The target is a bacterial acylphosphatase.

Target sequence: MVARHIIFSGTVQGVGFRFTAHRMAARHQLTGYVRNLSDGTVEMLAQGSAGDIEDCIRDIQQSLIGHIREIKTEEAPPNPRYADFRITF

Starting antibody Fv, numbered sequentially along each chain: VH: QVQLVQSGAEVKKPGASVKVSCKASGYTFAEYEINWMRQAPGQGLEWMGWIGIVDDMTTYADKFQGRVTFTLDTSISTAYMELSRLRSDDTAVYYCARQSGRGLALDYWGQGTLVTVSS VL: DVVMTQSPLSLPVTLGQPASISCRSSQSYGSSSGSRNLHWYLQKPGQSPQLLIYLVSKRASGVPDRFSGSGSGTDFTLKISRVEAEDVGVYYCMQAGLLPYTFGQGTKLEIK

Backbone model:
Amino acid sequence: MVARHIIFSGTVQGVGFRFTAHRMAARHQLTGYVRNLSDGTVEMLAQGSAGDIEDCIRDIQQSLIGHIREIKTEEAPPNPRYADFRITF
Amino acid sequence: QVQLVQSGAEVKKPGASVKVSCKASGYTFAEYEINWMRQAPGQGLEWMGWIGIVDDMTTYADKFQGRVTFTLDTSISTAYMELSRLRSDDTAVYYCARQSGRGLALDYWGQGTLVTVSS
Amino acid sequence: DVVMTQSPLSLPVTLGQPASISCRSSQSYGSSSGSRNLHWYLQKPGQSPQLLIYLVSKRASGVPDRFSGSGSGTDFTLKISRVEAEDVGVYYCMQAGLLPYTFGQGTKLEIK
Repeated sequence: MVARHIIFSGTVQGVGFRFTAHRMAARHQLTGYVRNLSDGTVEMLAQGSAGDIEDCIRDIQQSLIGHIREIKTEEAPPNPRYADFRITF
Repeated sequence: QVQLVQSGAEVKKPGASVKVSCKASGYTFAEYEINWMRQAPGQGLEWMGWIGIVDDMTTYADKFQGRVTFTLDTSISTAYMELSRLRSDDTAVYYCARQSGRGLALDYWGQGTLVTVSS
Repeated sequence: DVVMTQSPLSLPVTLGQPASISCRSSQSYGSSSGSRNLHWYLQKPGQSPQLLIYLVSKRASGVPDRFSGSGSGTDFTLKISRVEAEDVGVYYCMQAGLLPYTFGQGTKLEIK
């Protein structure tokens, strides 16, 4: 299990991004959260296998073609308190 | 406690429409999607589609595309399913269920709404 | 569409004996970690379905440990180690990996 902190930039708010991310992360058995940030980006914390996280990001990109300009990913310490994947505010 | 409470049974004639409500309580409505299923008498379960509360996103199974509409009233934490141009083979129990963040499992189900379509 | 095929469709079991239900998918529907979006539901007589097992093998809240799930690829199994009277009903598997989400035909478990 690894954890990654991901920032999506571009035309990413108000386009169904959080709904898409929630579904793709849950589909890949990830835990964590997704939320909009005040600077217009979307933040995602994803925990699971590295392969599942990579697959999730790819699926989000495929679903939201043309909306994502940049993806920044950093390793994060896993937090076992995340028992599911949810949208936060 | 998470609870989904659906509207009561309905009897409709062919060609009519039906609108079923699903009121959620016990959780933050915006955090999870609502799925709709149906079950014809003596038959199995069939997925009809889902609606995401944030961003108001919908997806319909191809079989129902053009006849089904999912809507929300977030002020009362309620989802709606409307099925139009009813036929006798639309007679079924219709269920709403919450989409869990755990593998997309349907973790809480409404009690079901029987819709009977008869001439 | 991913076709989910359950067997048997009818499962009479003697009280206290084990039971096993098979679910097979017509194709893979998972990620690089495999087809793990496989869930089991129990519909007791006169009730709505309730989640029993999620992600192949994880028990939902309140589900007794006599229920277990296993499988990989396209072949999945639900087992009940000792059937009790309250286990009567129809068991459905469901895949949530590819749209449309699809259910198996159901397995009706009865006490004989």

All structures and binding outcomes here come from computed models of the interface, not from measurements.

## Candidate 1: VL Leu99

Aspartate in place of VL Leu99, in CDR-L3, is expected to give a stronger binder than the starting design. The leucine makes no consistent contact, whereas the aspartate forms salt bridges with target Arg23 and Arg27. These arginines lie a helical turn apart, and a carboxylate within reach of both probably explains the gain. This candidate becomes the baseline.

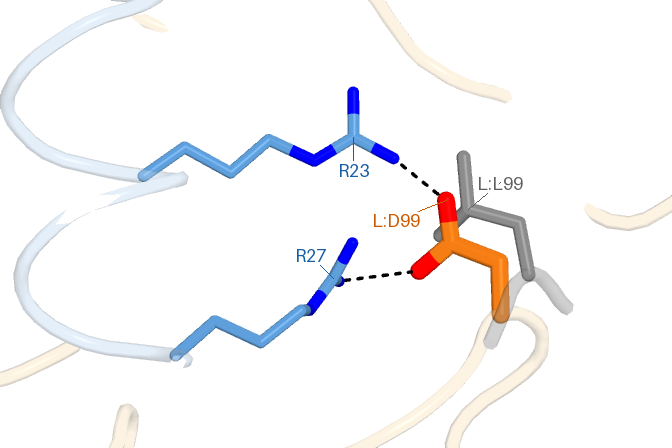
Aspartate (orange) in place of VL Leu99 (gray), with target Arg23 and Arg27 (blue). These views use one predicted model apiece and draw its polar contacts as dashes; some don't hold up in repeat predictions, and the text doesn't count them.

## Candidate 2: VH Leu104

With lysine in place of VH Leu104, in CDR-H3, the design is expected to be a much weaker binder. The leucine rests against target Ala26 and Arg27, but the lysine variant cannot be placed reliably on the target. Trading a nonpolar side chain for a positive charge beside an arginine is a plausible cause. Leucine is retained.

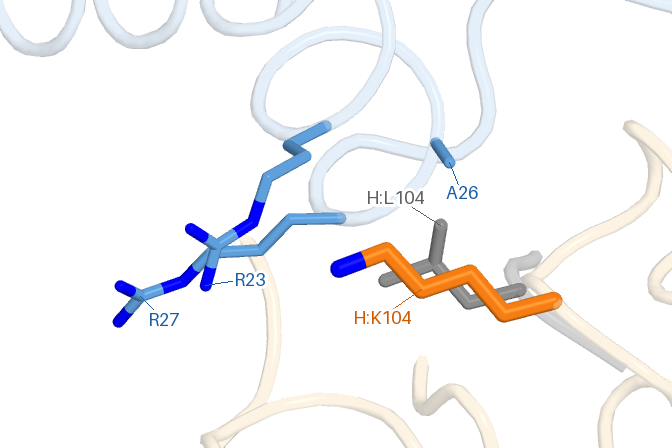
Lysine in place of VH Leu104, with target Arg23, Ala26 and Arg27.

## Candidate 3: VL Gly34

Arginine in place of VL Gly34, in CDR-L1, yields a predicted stronger binder. Where glycine has no lasting contact, arginine reaches target Asp59 to form a salt bridge. Neighboring VL Ser33 also gains packing against target His28 and hydrogen bonds to His28 and, through its own backbone, Gln29. These additions apparently outweigh the like charge of target Arg27 nearby. The substitution joins the baseline.

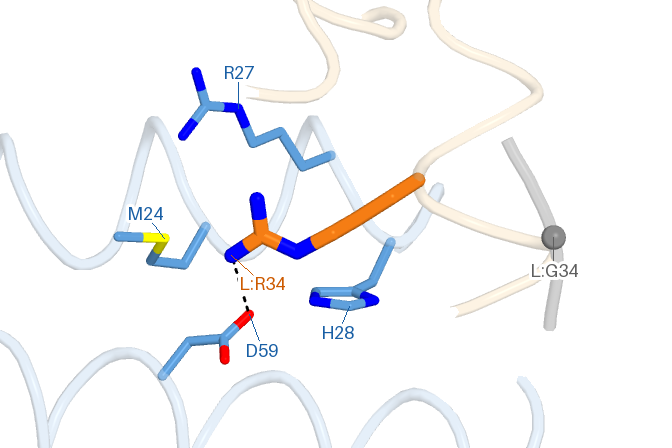
Arginine in place of VL Gly34, with the previous binder overlaid on the new pose beside target Met24, Arg27, His28 and Asp59.

## Candidate 4: VL Gly30

A candidate carrying proline in place of VL Gly30, in CDR-L1, is expected to be a stronger binder. Neither residue consistently touches the target, so contacts do not explain the result. Proline restricts the backbone and may steady the loop in a useful shape. It is carried forward.

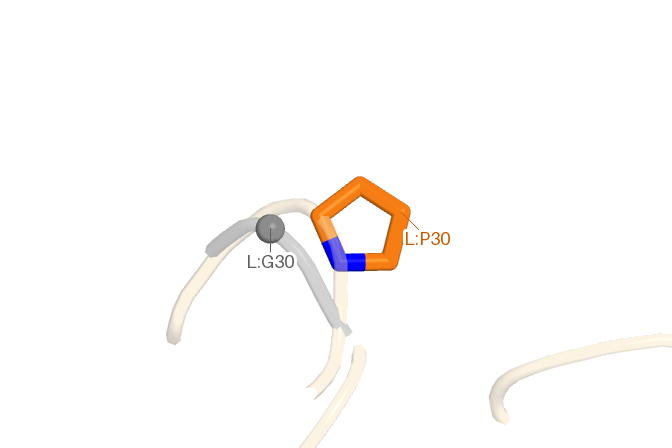
Proline in place of VL Gly30, with no target residue near enough to show.

## Candidate 5: VH Gly52 and Gly101

Alanine in place of VH Gly52 (CDR-H2) and tyrosine in place of VH Gly101 (CDR-H3) are together expected to make a stronger binder. Both glycines only graze the target. The alanine now packs against target Phe19, and the tyrosine against target His22 and Ala26, while VL Ser33 gains a hydrogen bond to target Asp52.

In exchange, VH Val54 leaves target Phe89, and hydrogen bonds are lost between VH Glu33 and target His22 and between the backbones of VH Gly103 and target Ala26. Fuller packing along the helix probably compensates, although neither substitution can be credited alone. Both enter the baseline.

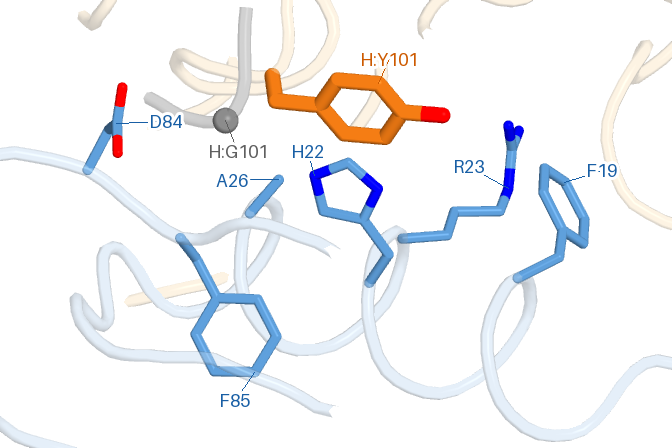
Tyrosine in place of VH Gly101, with target Phe19, His22, Arg23, Ala26, Asp84 and Phe85.

## Candidate 6: VL Asn37

Tyrosine in place of VL Asn37, in CDR-L1, is expected to produce a far weaker binder. The asparagine lies against target Arg27 and hydrogen-bonds to its backbone. No dependable binding geometry emerges for tyrosine, whose ring may be too large for a site so close to the target's main chain. The baseline stands.

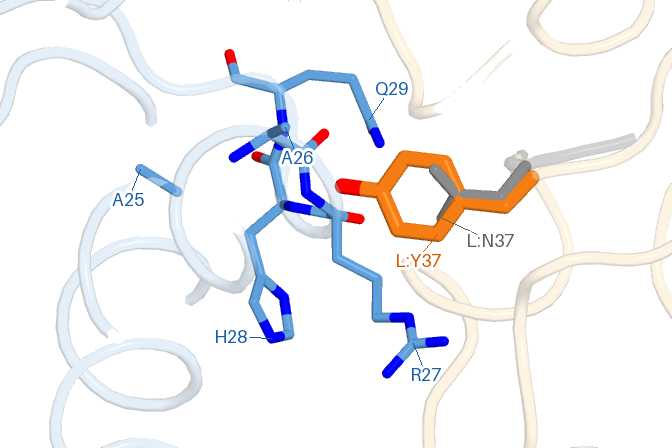
Tyrosine in place of VL Asn37, superposed on the earlier pose, with target Ala25 through Gln29.

## Candidate 7: VL Asn37

For phenylalanine in place of VL Asn37, the prediction is a much weaker binder than the baseline. The pose is again uncertain. This side chain cannot reproduce asparagine's hydrogen bond to the target Arg27 backbone, and the shared result suggests that tyrosine's hydroxyl is not the main problem. Asparagine stays.

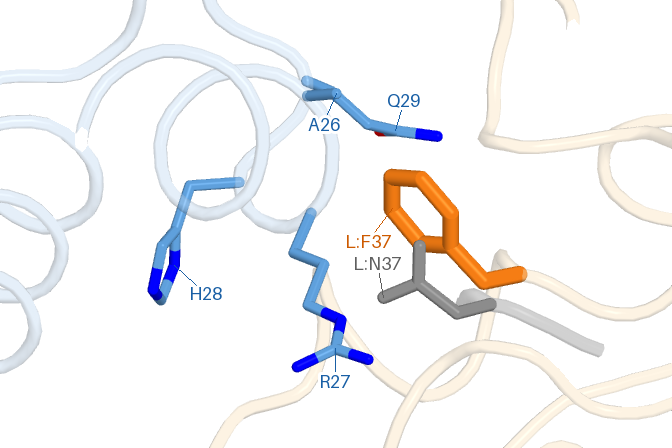
Phenylalanine in place of VL Asn37, with target Ala26 through Gln29.

## Candidate 8: VL Asn37

With threonine in place of VL Asn37, a weaker binder is expected. Threonine preserves packing against target Arg27 but lacks the bond to its backbone. VL Ser33 also loses its hydrogen bond to target Asp52, although VH Glu33 regains target His22 and VH Tyr101 meets target Asp84. The series suggests that asparagine's hydrogen bond matters and that aromatic bulk adds a further penalty. Threonine is not adopted.

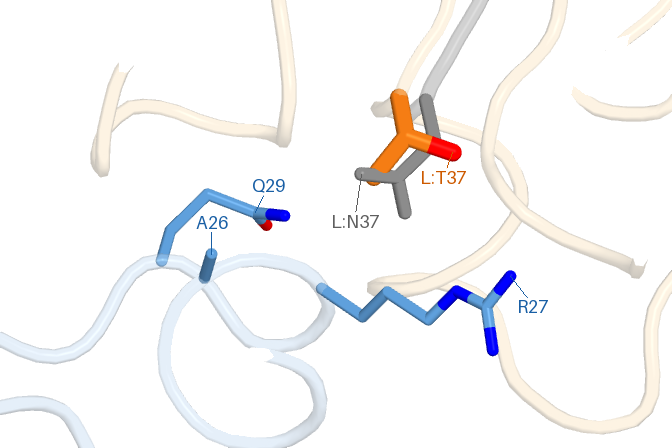
Threonine in place of VL Asn37, with target Ala26, Arg27 and Gln29.

## Candidate 9: VH Glu33

Threonine in place of VH Glu33, in CDR-H1, leaves predicted binding about the same. Glutamate packs against target Phe19, which the shorter threonine only brushes. VH Met57 also loses contact with target Gly16, and VL Ser33 its hydrogen bond to target Asp52. Other VH residues still cover Phe19, perhaps explaining the tolerance. The baseline is unchanged.

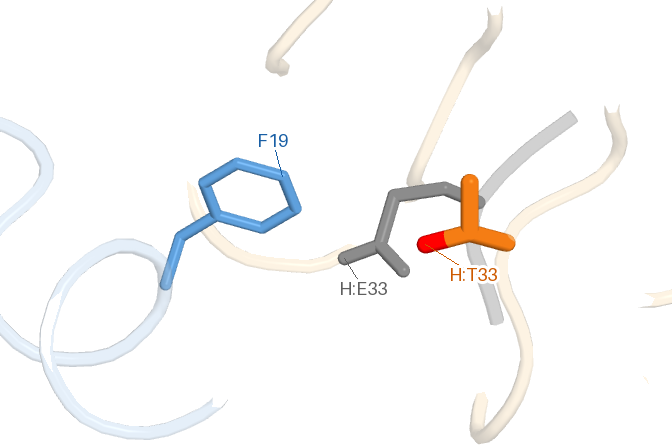
Threonine in place of VH Glu33, with target Phe19.

## Candidate 10: VH Gly103

Alanine in place of VH Gly103, in CDR-H3, is expected to give a comparable binder. Glycine's marginal contact with target Ala26 disappears, as does the packing of VH Leu104 against target Arg23. Meanwhile, VH Tyr101 reaches target Asp84 and Arg86, and VH Glu33 hydrogen-bonds to target His22. The gains and losses may roughly cancel, and glycine is kept.

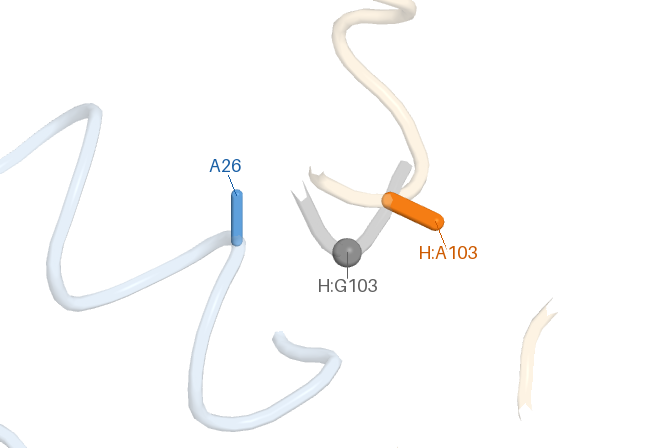
Alanine in place of VH Gly103, with target Ala26.

## Candidate 11: VH Gln99

With aspartate in place of VH Gln99, in CDR-H3, the binder is expected to be about as strong as the baseline. A glancing contact with target Arg23 becomes a salt bridge, but VL Ser33 loses its bond to target Asp52 and VL Arg34 its packing against target Arg27. Because Arg23 already pairs with VL Asp99, another acid may add little. The substitution is set aside.

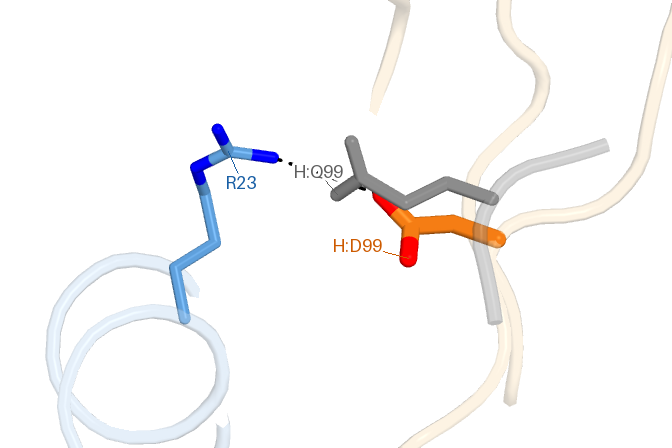
Aspartate in place of VH Gln99, with target Arg23.

## Candidate 12: VL Gly97

Glutamate in place of VL Gly97, in CDR-L3, is predicted to make a much weaker binder. Like glycine, it only skims target Arg27, forming no salt bridge despite its complementary charge. VL Arg34 stops packing against that arginine, while VH Glu33 gains a bond to target His22 and VH Tyr101 meets target Asp84 and Phe85. These shifts do not explain so large a drop; the loop may need glycine's small size or flexibility. Glycine remains.

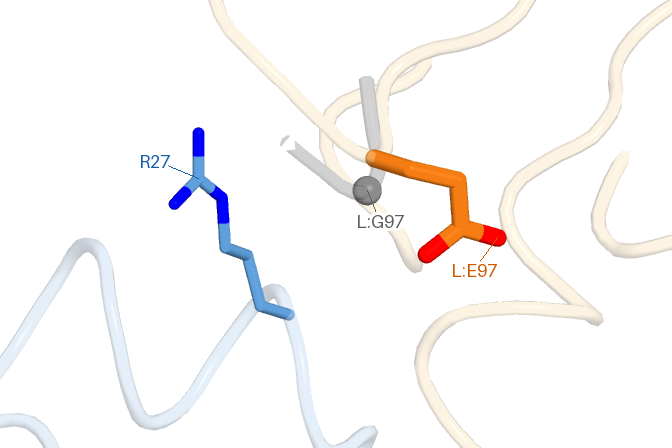
Glutamate in place of VL Gly97, with target Arg27.

## Candidate 13: VH Gly103

The candidate with isoleucine in place of VH Gly103 is expected to be a weaker binder. Contact with target Ala26 remains slight. VH Tyr101 gains packing against target Asp84 and Arg86, and VH Arg102 against Asp84, but VH Leu104 loses target Arg23 and VH Met57 loses target Gly16. Since alanine is tolerated despite the same Leu104 loss, the branched bulk may be straining the loop. The baseline keeps glycine.

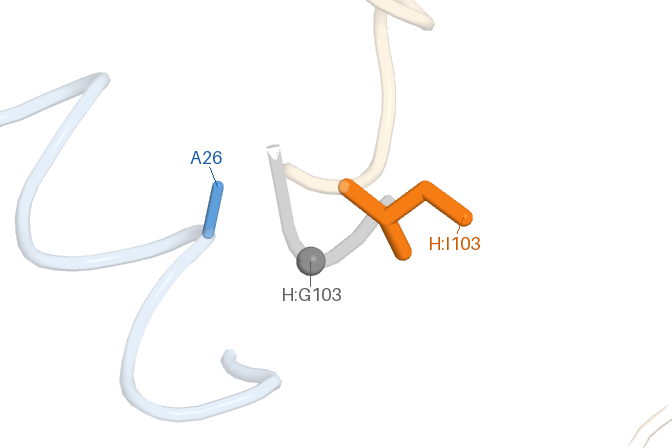
Isoleucine in place of VH Gly103, with target Ala26.

## Candidate 14: VL Arg34 and Gly97

Serine in place of VL Arg34, combined with tyrosine in place of VL Gly97, is expected to give a far weaker binder. The complex cannot be modelled with confidence. Serine cannot supply arginine's salt bridge to target Asp59, and tyrosine may crowd the spot where glycine lightly meets target Arg27. Their effects cannot be separated, and neither is retained.

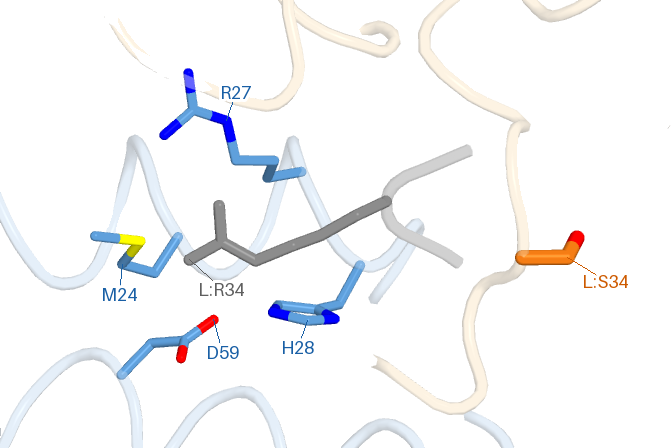
Serine in place of VL Arg34, superposed on the earlier pose, with target Met24, Arg27, His28 and Asp59.

## Candidate 15: VH Leu104

From glycine in place of VH Leu104, a much weaker binder is expected. Leucine spans target Arg23, Ala26 and Arg27, whereas glycine holds no stable contact. VL Arg34 also loses its packing against Arg27, though VL Asn37 gains a hydrogen bond to target Gln29. Together with the lysine result, this points to a need for nonpolar bulk here. Leucine stays.

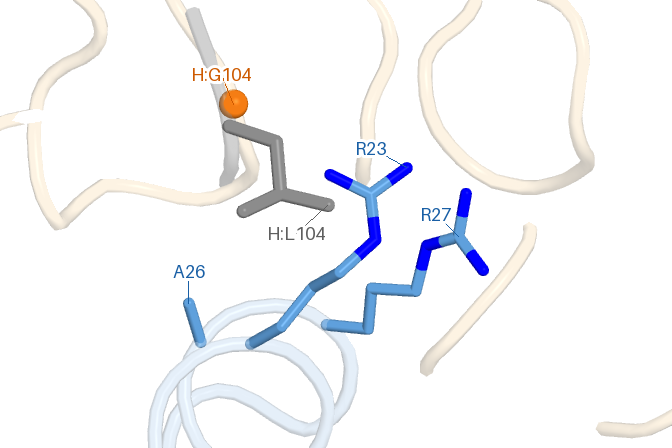
Glycine in place of VH Leu104, with target Arg23, Ala26 and Arg27.

## Candidate 16: VL Arg34

Glutamate in place of VL Arg34 is expected to yield a weaker binder. It packs against target Arg27 and His28 and removes the positive charge beside Arg27, but the salt bridge to target Asp59 gives way to neighboring negative charges. Pairing with Asp59 therefore seems to matter more than avoiding Arg27. Arginine is retained.

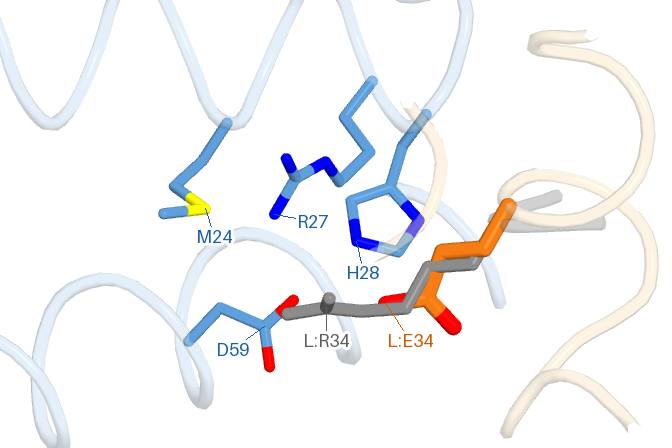
Glutamate in place of VL Arg34, with target Met24, Arg27, His28 and Asp59.

## Final design and target preferences

Candidate 5 is the best overall and is expected to be a much stronger binder than the starting design, with a confidently predicted interface. It carries VL Pro30, Arg34 and Asp99, together with VH Ala52 and Tyr101.

Final sequence: VH: QVQLVQSGAEVKKPGASVKVSCKASGYTFAEYEINWMRQAPGQGLEWMGWIAIVDDMTTYADKFQGRVTFTLDTSISTAYMELSRLRSDDTAVYYCARQSYRGLALDYWGQGTLVTVSS VL: DVVMTQSPLSLPVTLGQPASISCRSSQSYPSSSRSRNLHWYLQKPGQSPQLLIYLVSKRASGVPDRFSGSGSGTDFTLKISRVEAEDVGVYYCMQAGLDPYTFGQGTKLEIK

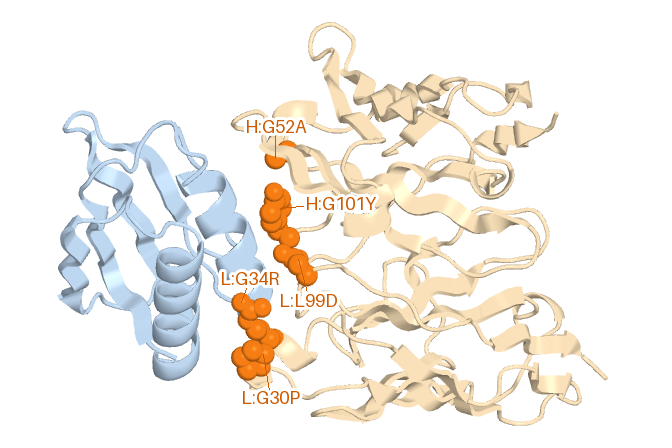
The final complex, with the target pale blue, the binder pale orange and side chains that differ from the start as orange spheres.

The predictions favor nonpolar and aromatic packing along the target helix running through Phe19 and Arg27. VH Trp50, Ala52 and Met57 gather around target Phe19, VH Tyr101 covers target His22 and Ala26, and VH Leu104 lies across target Arg23, Ala26 and Arg27.

Around this patch, they favor charges that reach a specific partner: VL Asp99 for target Arg23 and Arg27, and VL Arg34 for target Asp59. The model also pairs VH Asp55 with target Arg18 and VL Arg36 with target Asp52, though neither is varied here. A compact amide at VL Asn37 suits the target's backbone, and proline is preferred over glycine at VL position 30.

They disfavor lysine or glycine at VH position 104, aromatic rings or threonine at VL position 37, an acid at VL position 34, and bulky replacements for VH Gly103 and probably VL Gly97. Once the target's Arg23 and Arg27 are paired, the further acids tried nearby bring no predicted benefit.